Mutations at the interface of a nanobody designed against RelE

The starting design is a 117-residue nanobody modelled against the toxin RelE, lying across a helix of the target and the edge of a neighbouring strand. All structures and outcomes here are computed predictions, and none has been measured experimentally.

Target sequence: MSDAPTDSPAPYRVEVASPARRDLQRLPSRIVHAVIEFISGPLAGNPHRLSKPLRNDLAGLHSARRGDYRVLLRIDDPNHTIVVVRIDHRAHAYRT

Starting nanobody: EVQLVESGGGLVQPGGSLRLSCVGSGRTDRLFLMGWYRQAPGQEPEFLARIISDGSTKYADSVKGRFTISRDLAKSTVYLQMDYLKPEDTAVYYCNAFDLPEFVAAWGQGTQVTVSS

Structure prediction before any mutation:
């Protein structure tokens, strides 16, 4: 039973940090809806699979890409929480 | 913090129907998004349906026409009506919600649905 390929951990709690809250205010409504669906559903369910760690100036963060947007997050495994820190539209992804 | 409890799962024969319920802790009128996912053994979680604060809905193509999401704000409850069930619908069904004022998300613990003859 517990020899399954991966443990099935509970979905992560999701928090949105102040910079990402401001990012949401600047995005079109359709993108806001898509981002909230993604972070609260699939991403919370398996953040390590659906994101990749970043390097250099962004070390310690992860990036998850979905359609026209990218979500930058911190995965806090001890607290079983992901913290969304930035949300970029693809055309502006390098403006962080 | 919002807490969610699913119910209504069980064993049903192919072609049958079930109605799942997800009851939220007392302030669900503040939630932006409530939705349903399912996960079969060895599979990734699959999006099924969601309803947002303005009442608009979205469905996965795999369940469109068979599943209906609805909500009762007075009861802090979201429902998933599942019709014409198939063995392929066998899974643990989870509800989730995003609380926009608090910028947090929560999932329930899941309810098992088994479609078998």
């Amino acid at each position: 039973m517990s020899d399954a390929p991966t443990d099935s951990p509970a979905p992560y709690r999701v928090e949105v940090a102040s910079p990402a809250r401001r990012d949401l205010q600047r995005l079109p409504s359709r993108i806001v809806h898509a981002v909230i669906e993604f972070i609260s559903g699939p991403l919370a369910g398996n953040p390590h699979r659906l994101s990749k760690p970043l390097r250099n100036d962004l070390a310690g963060l992860h990036s998850a890409r979905r359609g026209d947007y990218r979500v930058l997050l911190r995965i806090d495994d001890p607290n079983h929480t992901i913290v969304v820190v930035r949300i970029d539209h693809r055309a502006h992804a390098y403006r962080t | 913090e919002v807490q969610l409890v699913e119910s209504g799962g069980g064993l049903v024969q192919p072609g049958g129907s079930l109605r799942l319920s997800c009851v939220g802790s007392g302030r669900t009128d503040r939630l932006f998004l409530m939705g349903w996912y399912r996960q079969a053994p060895g599979q990734e979680p699959e999006f099924l349906a969601r309803i947002i604060s303005d009442g608009s809905t979205k469905y996965a193509d795999s369940v469109k026409g068979r599943f209906t999401i609805s909500r009762d704000l007075a009861k802090s409850t979201v429902y998933l009506q599942m019709d014409y069930l198939k063995p392929e619908d066998t899974a643990v069904y989870y509800c989730n919600a995003f609380d926009l004022p608090e910028f947090v998300a929560a999932w329930g613990q899941g309810t098992q649905v088994t479609v078998s003859s």

Numbering is sequential along each chain, not an antibody scheme. In CDR3, the nanobody's Phe103 and Ala105 form backbone hydrogen bonds with the target strand at Val16 and Val14, while Phe98 lies between strand and helix. CDR1 and CDR2 meet the target helix around His33, Ile36 and Glu37, and framework Trp107 covers target Pro11 and Gly41. All mutations are in the nanobody, and each variant is built on and compared with the best design so far.

The first variant is L33I/R50F/F103R. Leu33 contacts target Glu37, Arg50 forms a salt bridge with it, and Phe103 rests against target Val16, Arg21 and Leu24. The variant ranks lower and is set aside. The model cannot place it reliably; removing a salt bridge and putting positive charge near target Arg21 may both contribute.

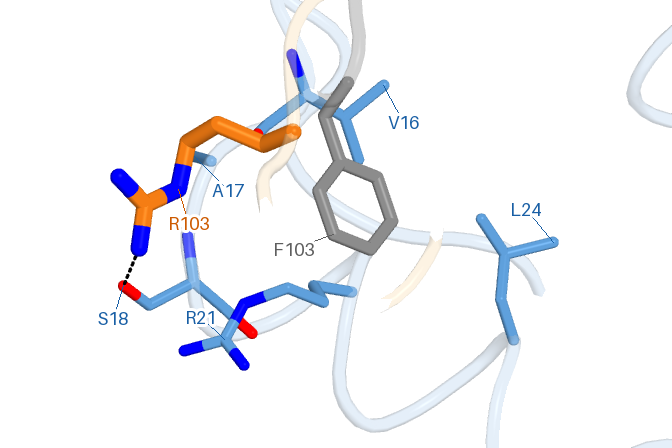
F103R near target Val16, Arg21 and Leu24, with the old side chain gray, the new one orange and target residues blue. These views use one predicted model apiece and draw its polar contacts as dashes; the text counts only contacts that most of the models share.

F103Y adds a hydroxyl to that same ring beside target Val16, Arg21 and Leu24. Predicted affinity increases greatly, making this the best design so far. Tyrosine keeps the same partners and backbone bond, so the contacts do not explain the gain.

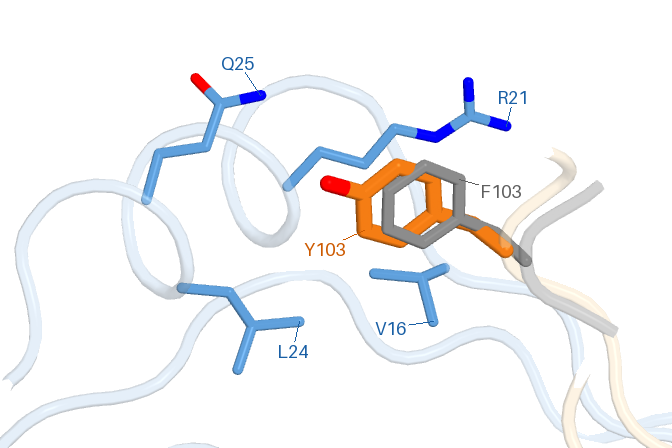
F103Y with target Val16, Arg21, Leu24 and Gln25.

I52Y/Y103G/A105G replaces CDR2 Ile52, which touches target His33, and strips the side chains from both strand-pairing residues, including Ala105 against target Val14 and Ser40. It ranks higher and is carried forward. Tyr52 retains His33 and adds contact and a hydrogen bond with target Glu37. Both glycines keep their backbone bonds, while the nanobody's Leu100 reaches target Ile36 and its Glu102 backbone bonds to target Arg21. The loop may settle differently without those side chains, but no single mutation can be credited.

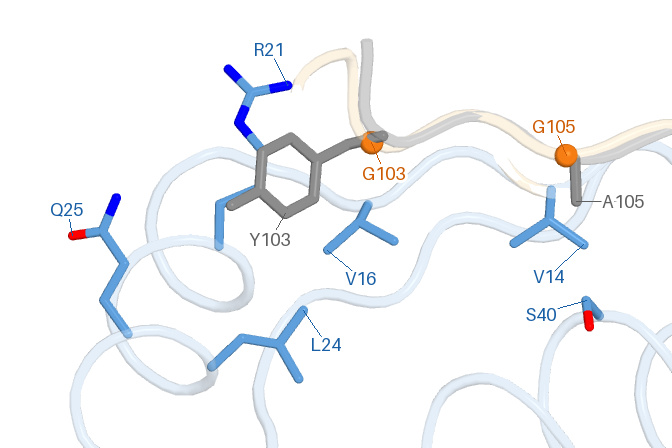
Y103G and A105G near target Val14, Val16, Arg21 and Ser40.

F32S/Y52H/G103E alters CDR1 Phe32, which lies against target His33 and Ile36, along with Tyr52 at the helix and Gly103 at the strand. This variant ranks far lower and has no dependable binding orientation. Lost hydrophobic cover and a charge beside target Val16 are both plausible causes.

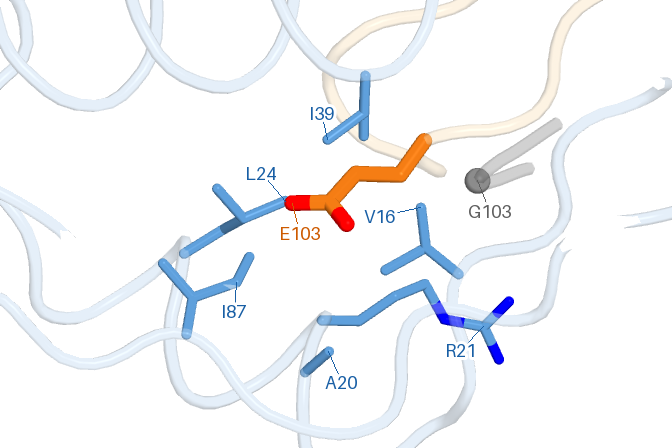
G103E laid onto the earlier design's pose, near target Val16, Arg21 and Leu24.

In L100A/A106L, CDR3 loses the leucine against target Ile36 and the alanine that grazes target Arg13. Predicted affinity decreases sharply. Ala100 only brushes target Arg21, and Leu106 finds no lasting partner. Despite new framework contacts, Tyr52 loses target His33 and Phe98 loses target Ile39 and Ser40, suggesting a disturbance of the central interface.

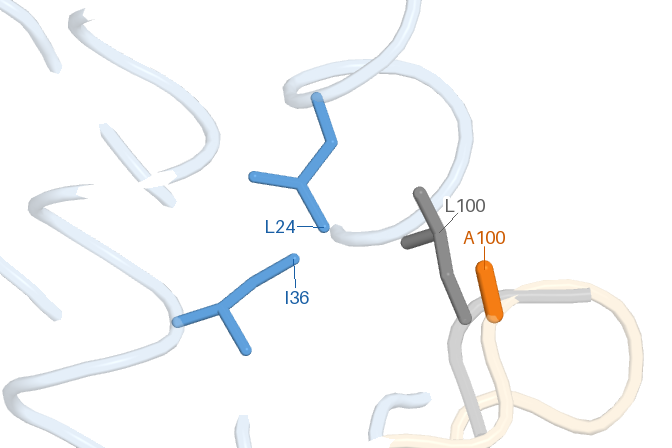
L100A with target Leu24 and Ile36.

T28I/P101S changes CDR1 Thr28, which has no persistent target contact, and CDR3 Pro101, which skims target Arg21. The variant is predicted to bind more tightly and becomes the best design so far. Ile28 remains uninvolved, but the Ser101 backbone hydrogen-bonds to Arg21, and framework Pro45 and Trp107 gain target Gly45 and Ala44, respectively. Removing proline's ring may free the loop, although the mutations are not separated.

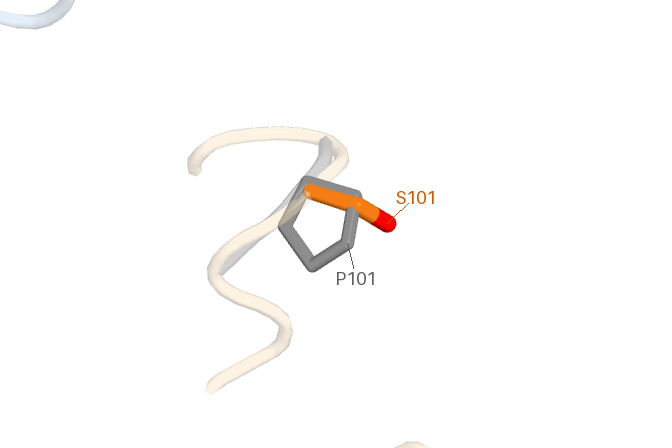
Close-up of P101S.

F98K substitutes lysine for the ring nestled among target Val16, Ile36, Ile39 and Ser40. It ranks far lower, and its placement becomes uncertain. This largely hydrophobic hollow probably cannot compensate for burying a charge and losing the ring.

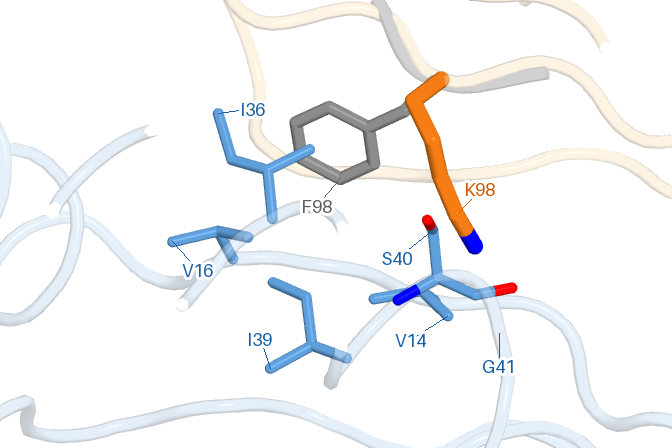
F98K laid onto the earlier design's pose, near target Val16, Ile36, Ile39 and Ser40.

S101R lengthens the residue whose backbone bonds to target Arg21. Predicted affinity is essentially unchanged, and serine stays. The bond survives, as is reasonable for an interaction that needs no side chain.

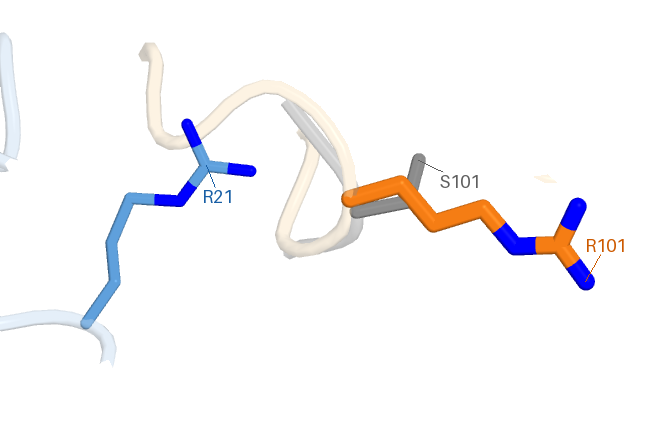
S101R beside target Arg21.

R50H replaces the CDR2 arginine, which now touches target Glu37 without its original salt bridge. The variant ranks about level and is not adopted. His50 keeps the contact and the nanobody's Lys58 forms a salt bridge with Glu37, perhaps making arginine's charge dispensable.

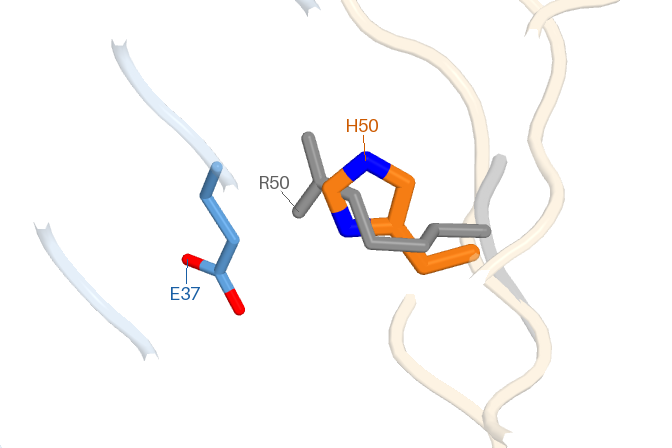
R50H beside target Glu37.

A106L, now alone, enlarges the alanine at the fringe of target Arg13. The nanobody is predicted to bind much more weakly. Leu106 makes no stable contact, while Phe98 loses target Ile39 and Leu100 loses target Ile36. Bulk here seems to shift CDR3, and could account for much of the earlier decline with L100A/A106L.

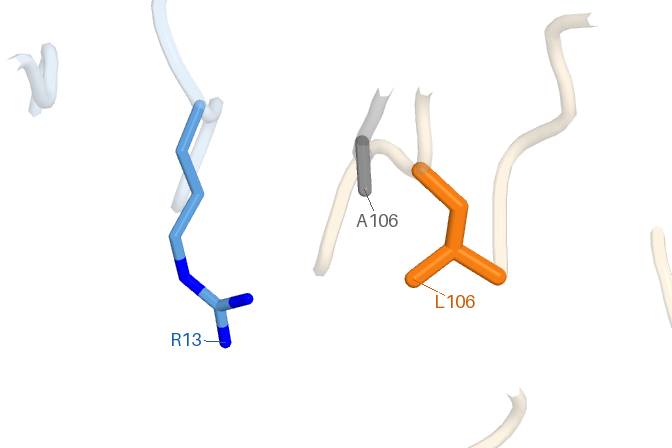
A106L beside target Arg13.

F32L/G103M exchanges the ring against target His33 and Ile36 for leucine and adds a side chain where glycine pairs with target Val16. Predicted affinity decreases. Leu32 keeps both partners and Met103 touches target Val16 and Arg21, but Leu33, Tyr52 and Phe98 each lose some contact with the target helix. Local gains apparently come with a poorer overall fit.

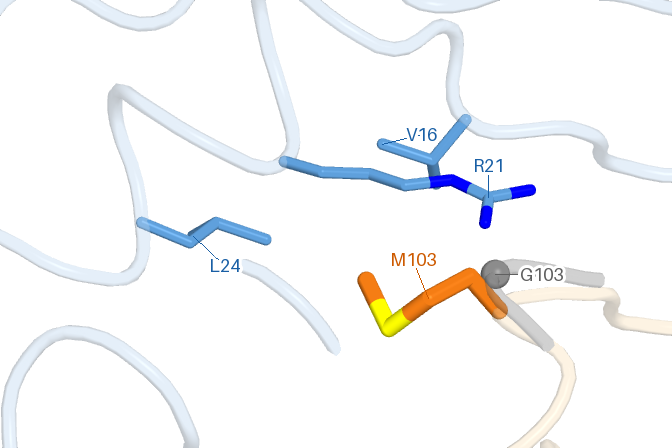
G103M with target Val16, Arg21 and Leu24.

S101Q revisits the serine bonded through its backbone to target Arg21. The ranking hardly moves, so serine is retained. Glutamine preserves the bond, again suggesting that the backbone matters most here.

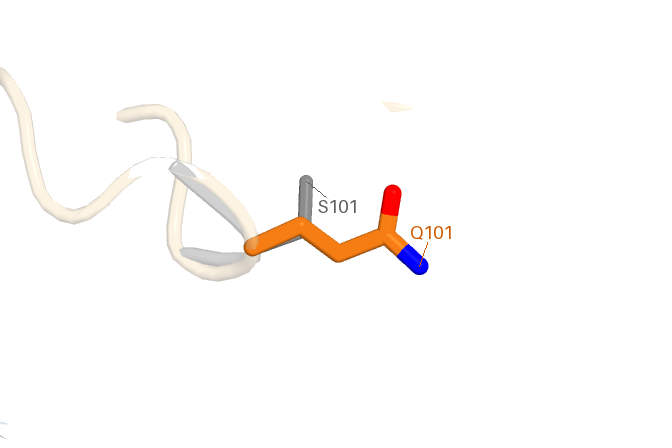
Close-up of S101Q.

L33M/Y52W/G103N changes Leu33, now against target Ile36 and Glu37, together with Tyr52 at target His33 and Glu37 and the strand-pairing Gly103. It ranks much lower. Met33 keeps only Ile36, and Trp52 covers tyrosine's partners without the hydrogen bond. Asn103 touches target Val16 and Arg21, but Phe98, Leu100 and Ser101 all lose interactions. Both the missing hydroxyl and a displaced CDR3 may contribute.

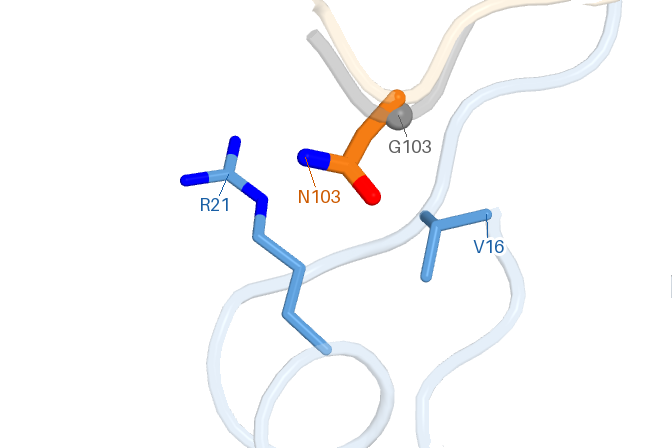
G103N with target Val16 and Arg21.

L33Y/Y52F/S101R enlarges the leucine against target Ile36 and Glu37, removes the hydroxyl bonded to Glu37, and replaces the serine at target Arg21. Weaker binding is predicted. Tyr33 hydrogen-bonds to target Ser40, while Trp107 loses its own bond there and its contact with target Gly41. Phe52 holds only target His33, and Arg101 merely grazes Arg21. Since S101R alone is neutral, the other mutations are likelier causes.

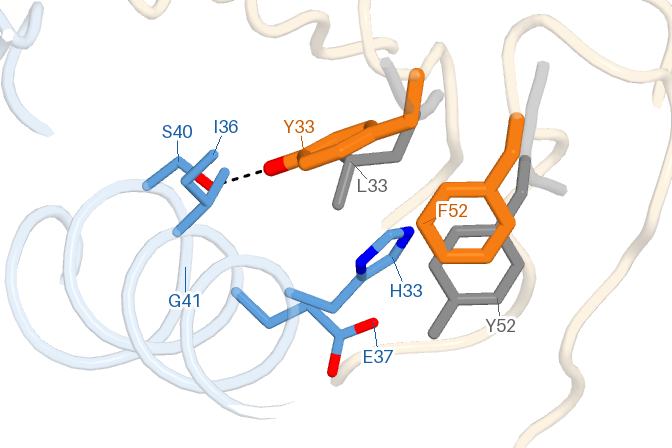
L33Y and Y52F with target His33, Ile36, Glu37 and Ser40.

F32H/S101F/G103V puts a polar ring against target His33 and Ile36 and hydrophobic side chains on the residues whose backbones bond to target Arg21 and Val16. Predicted affinity falls steeply, and no trustworthy arrangement emerges. Histidine may suit Ile36 poorly, and branched valine may crowd the loop, but their effects cannot be distinguished.

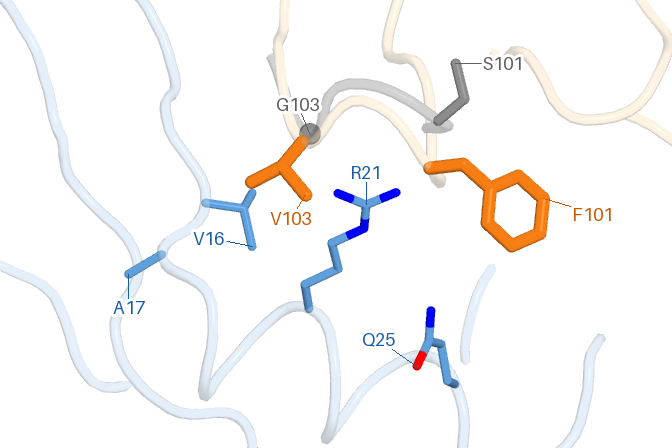
G103V and S101F near target Val16, Ala17, Arg21 and Gln25.

Y52V/L100A shortens the side chains covering target His33, Glu37 and Ile36. The variant ranks far lower. Val52 scarcely reaches His33, Ala100 only skims target Arg21, and the nanobody's Arg50 leaves Glu37. A salt bridge from Lys58 to Glu37 apparently cannot replace the lost coverage of the helix.

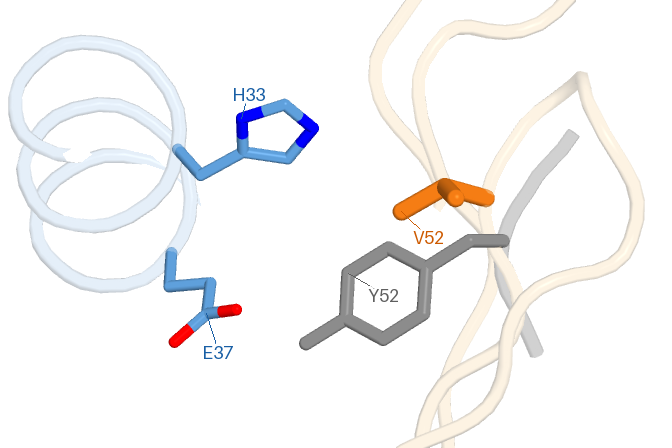
Y52V with target His33 and Glu37.

R30S/M34S/E102R changes CDR1 residues that lack consistent target contacts and reverses the charge of Glu102, now only lightly touching target Arg21. Predicted affinity stays about the same, and the mutations are not kept. The serines remain uninvolved and Arg102 stays marginal, which probably explains the tolerance, although framework Pro45 loses target Gly45.

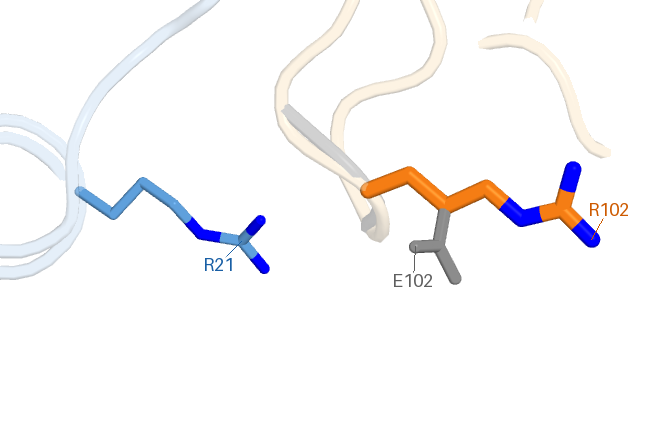
E102R beside target Arg21.

F32L/Y52H/S101R replaces both rings flanking target His33, along with the serine bonded to target Arg21. It is predicted to bind far more weakly. Leu32 loses its hold on the target, His52 and Arg101 only brush target Glu37 and Arg21, respectively, and Phe98 loses target Ile39. With S101R neutral alone, the smaller side chains at the helix are the probable cause.

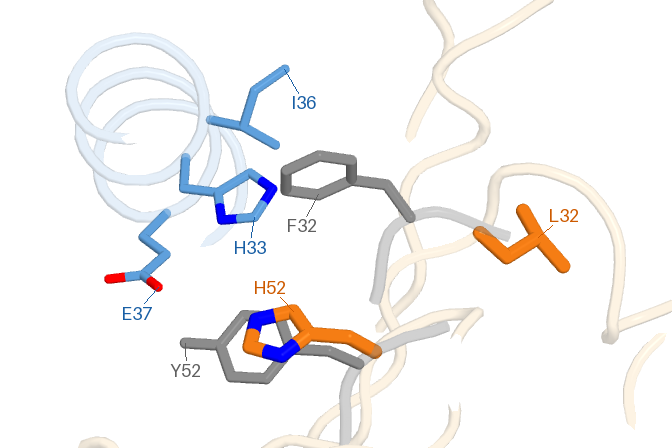
F32L and Y52H with target His33, Ile36 and Glu37.

The best design overall is the one reached with T28I/P101S. It carries T28I/I52Y/P101S/F103G/A105G relative to the start, ranks far higher, and has a confidently predicted interface.

Final nanobody: EVQLVESGGGLVQPGGSLRLSCVGSGRIDRLFLMGWYRQAPGQEPEFLARIYSDGSTKYADSVKGRFTISRDLAKSTVYLQMDYLKPEDTAVYYCNAFDLSEGVGAWGQGTQVTVSS

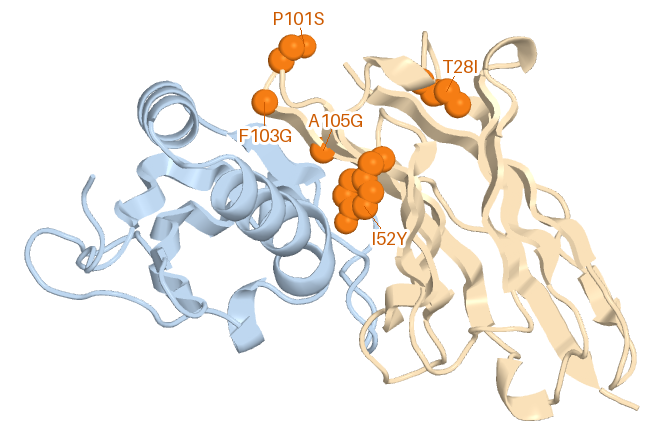
The final complex, with the target pale blue, the nanobody pale orange and side chains that differ from the start as orange spheres.

The predictions favor a binder that covers the RelE helix while pairing with the adjacent strand. Phe98 fills the hollow at target Val16, Ile36, Ile39 and Ser40, with hydrophobic Phe32, Leu33 and Leu100 around Ile36. Tyr52 supplies both a ring for target His33 and a hydroxyl for target Glu37. Support for these side chains, apart from Phe98, comes from combined mutations. The nanobody's Asn96 and Trp107 bond to the target Ser40 backbone, and its Glu44 forms a salt bridge with target Arg49, though these positions are never varied.

Along the strand, the predictions favor backbone bonding from positions 103 and 105 to target Val16 and Val14. Glycines suffice alongside Tyr52, although tyrosine at 103 outranks phenylalanine in the starting loop. Position 101 accepts serine, glutamine or arginine, and position 50 arginine or histidine. The changes to avoid are lysine at 98, leucine's bulk at 106, and combinations that shrink the side chains covering the helix or give up the hydrogen bond to target Glu37.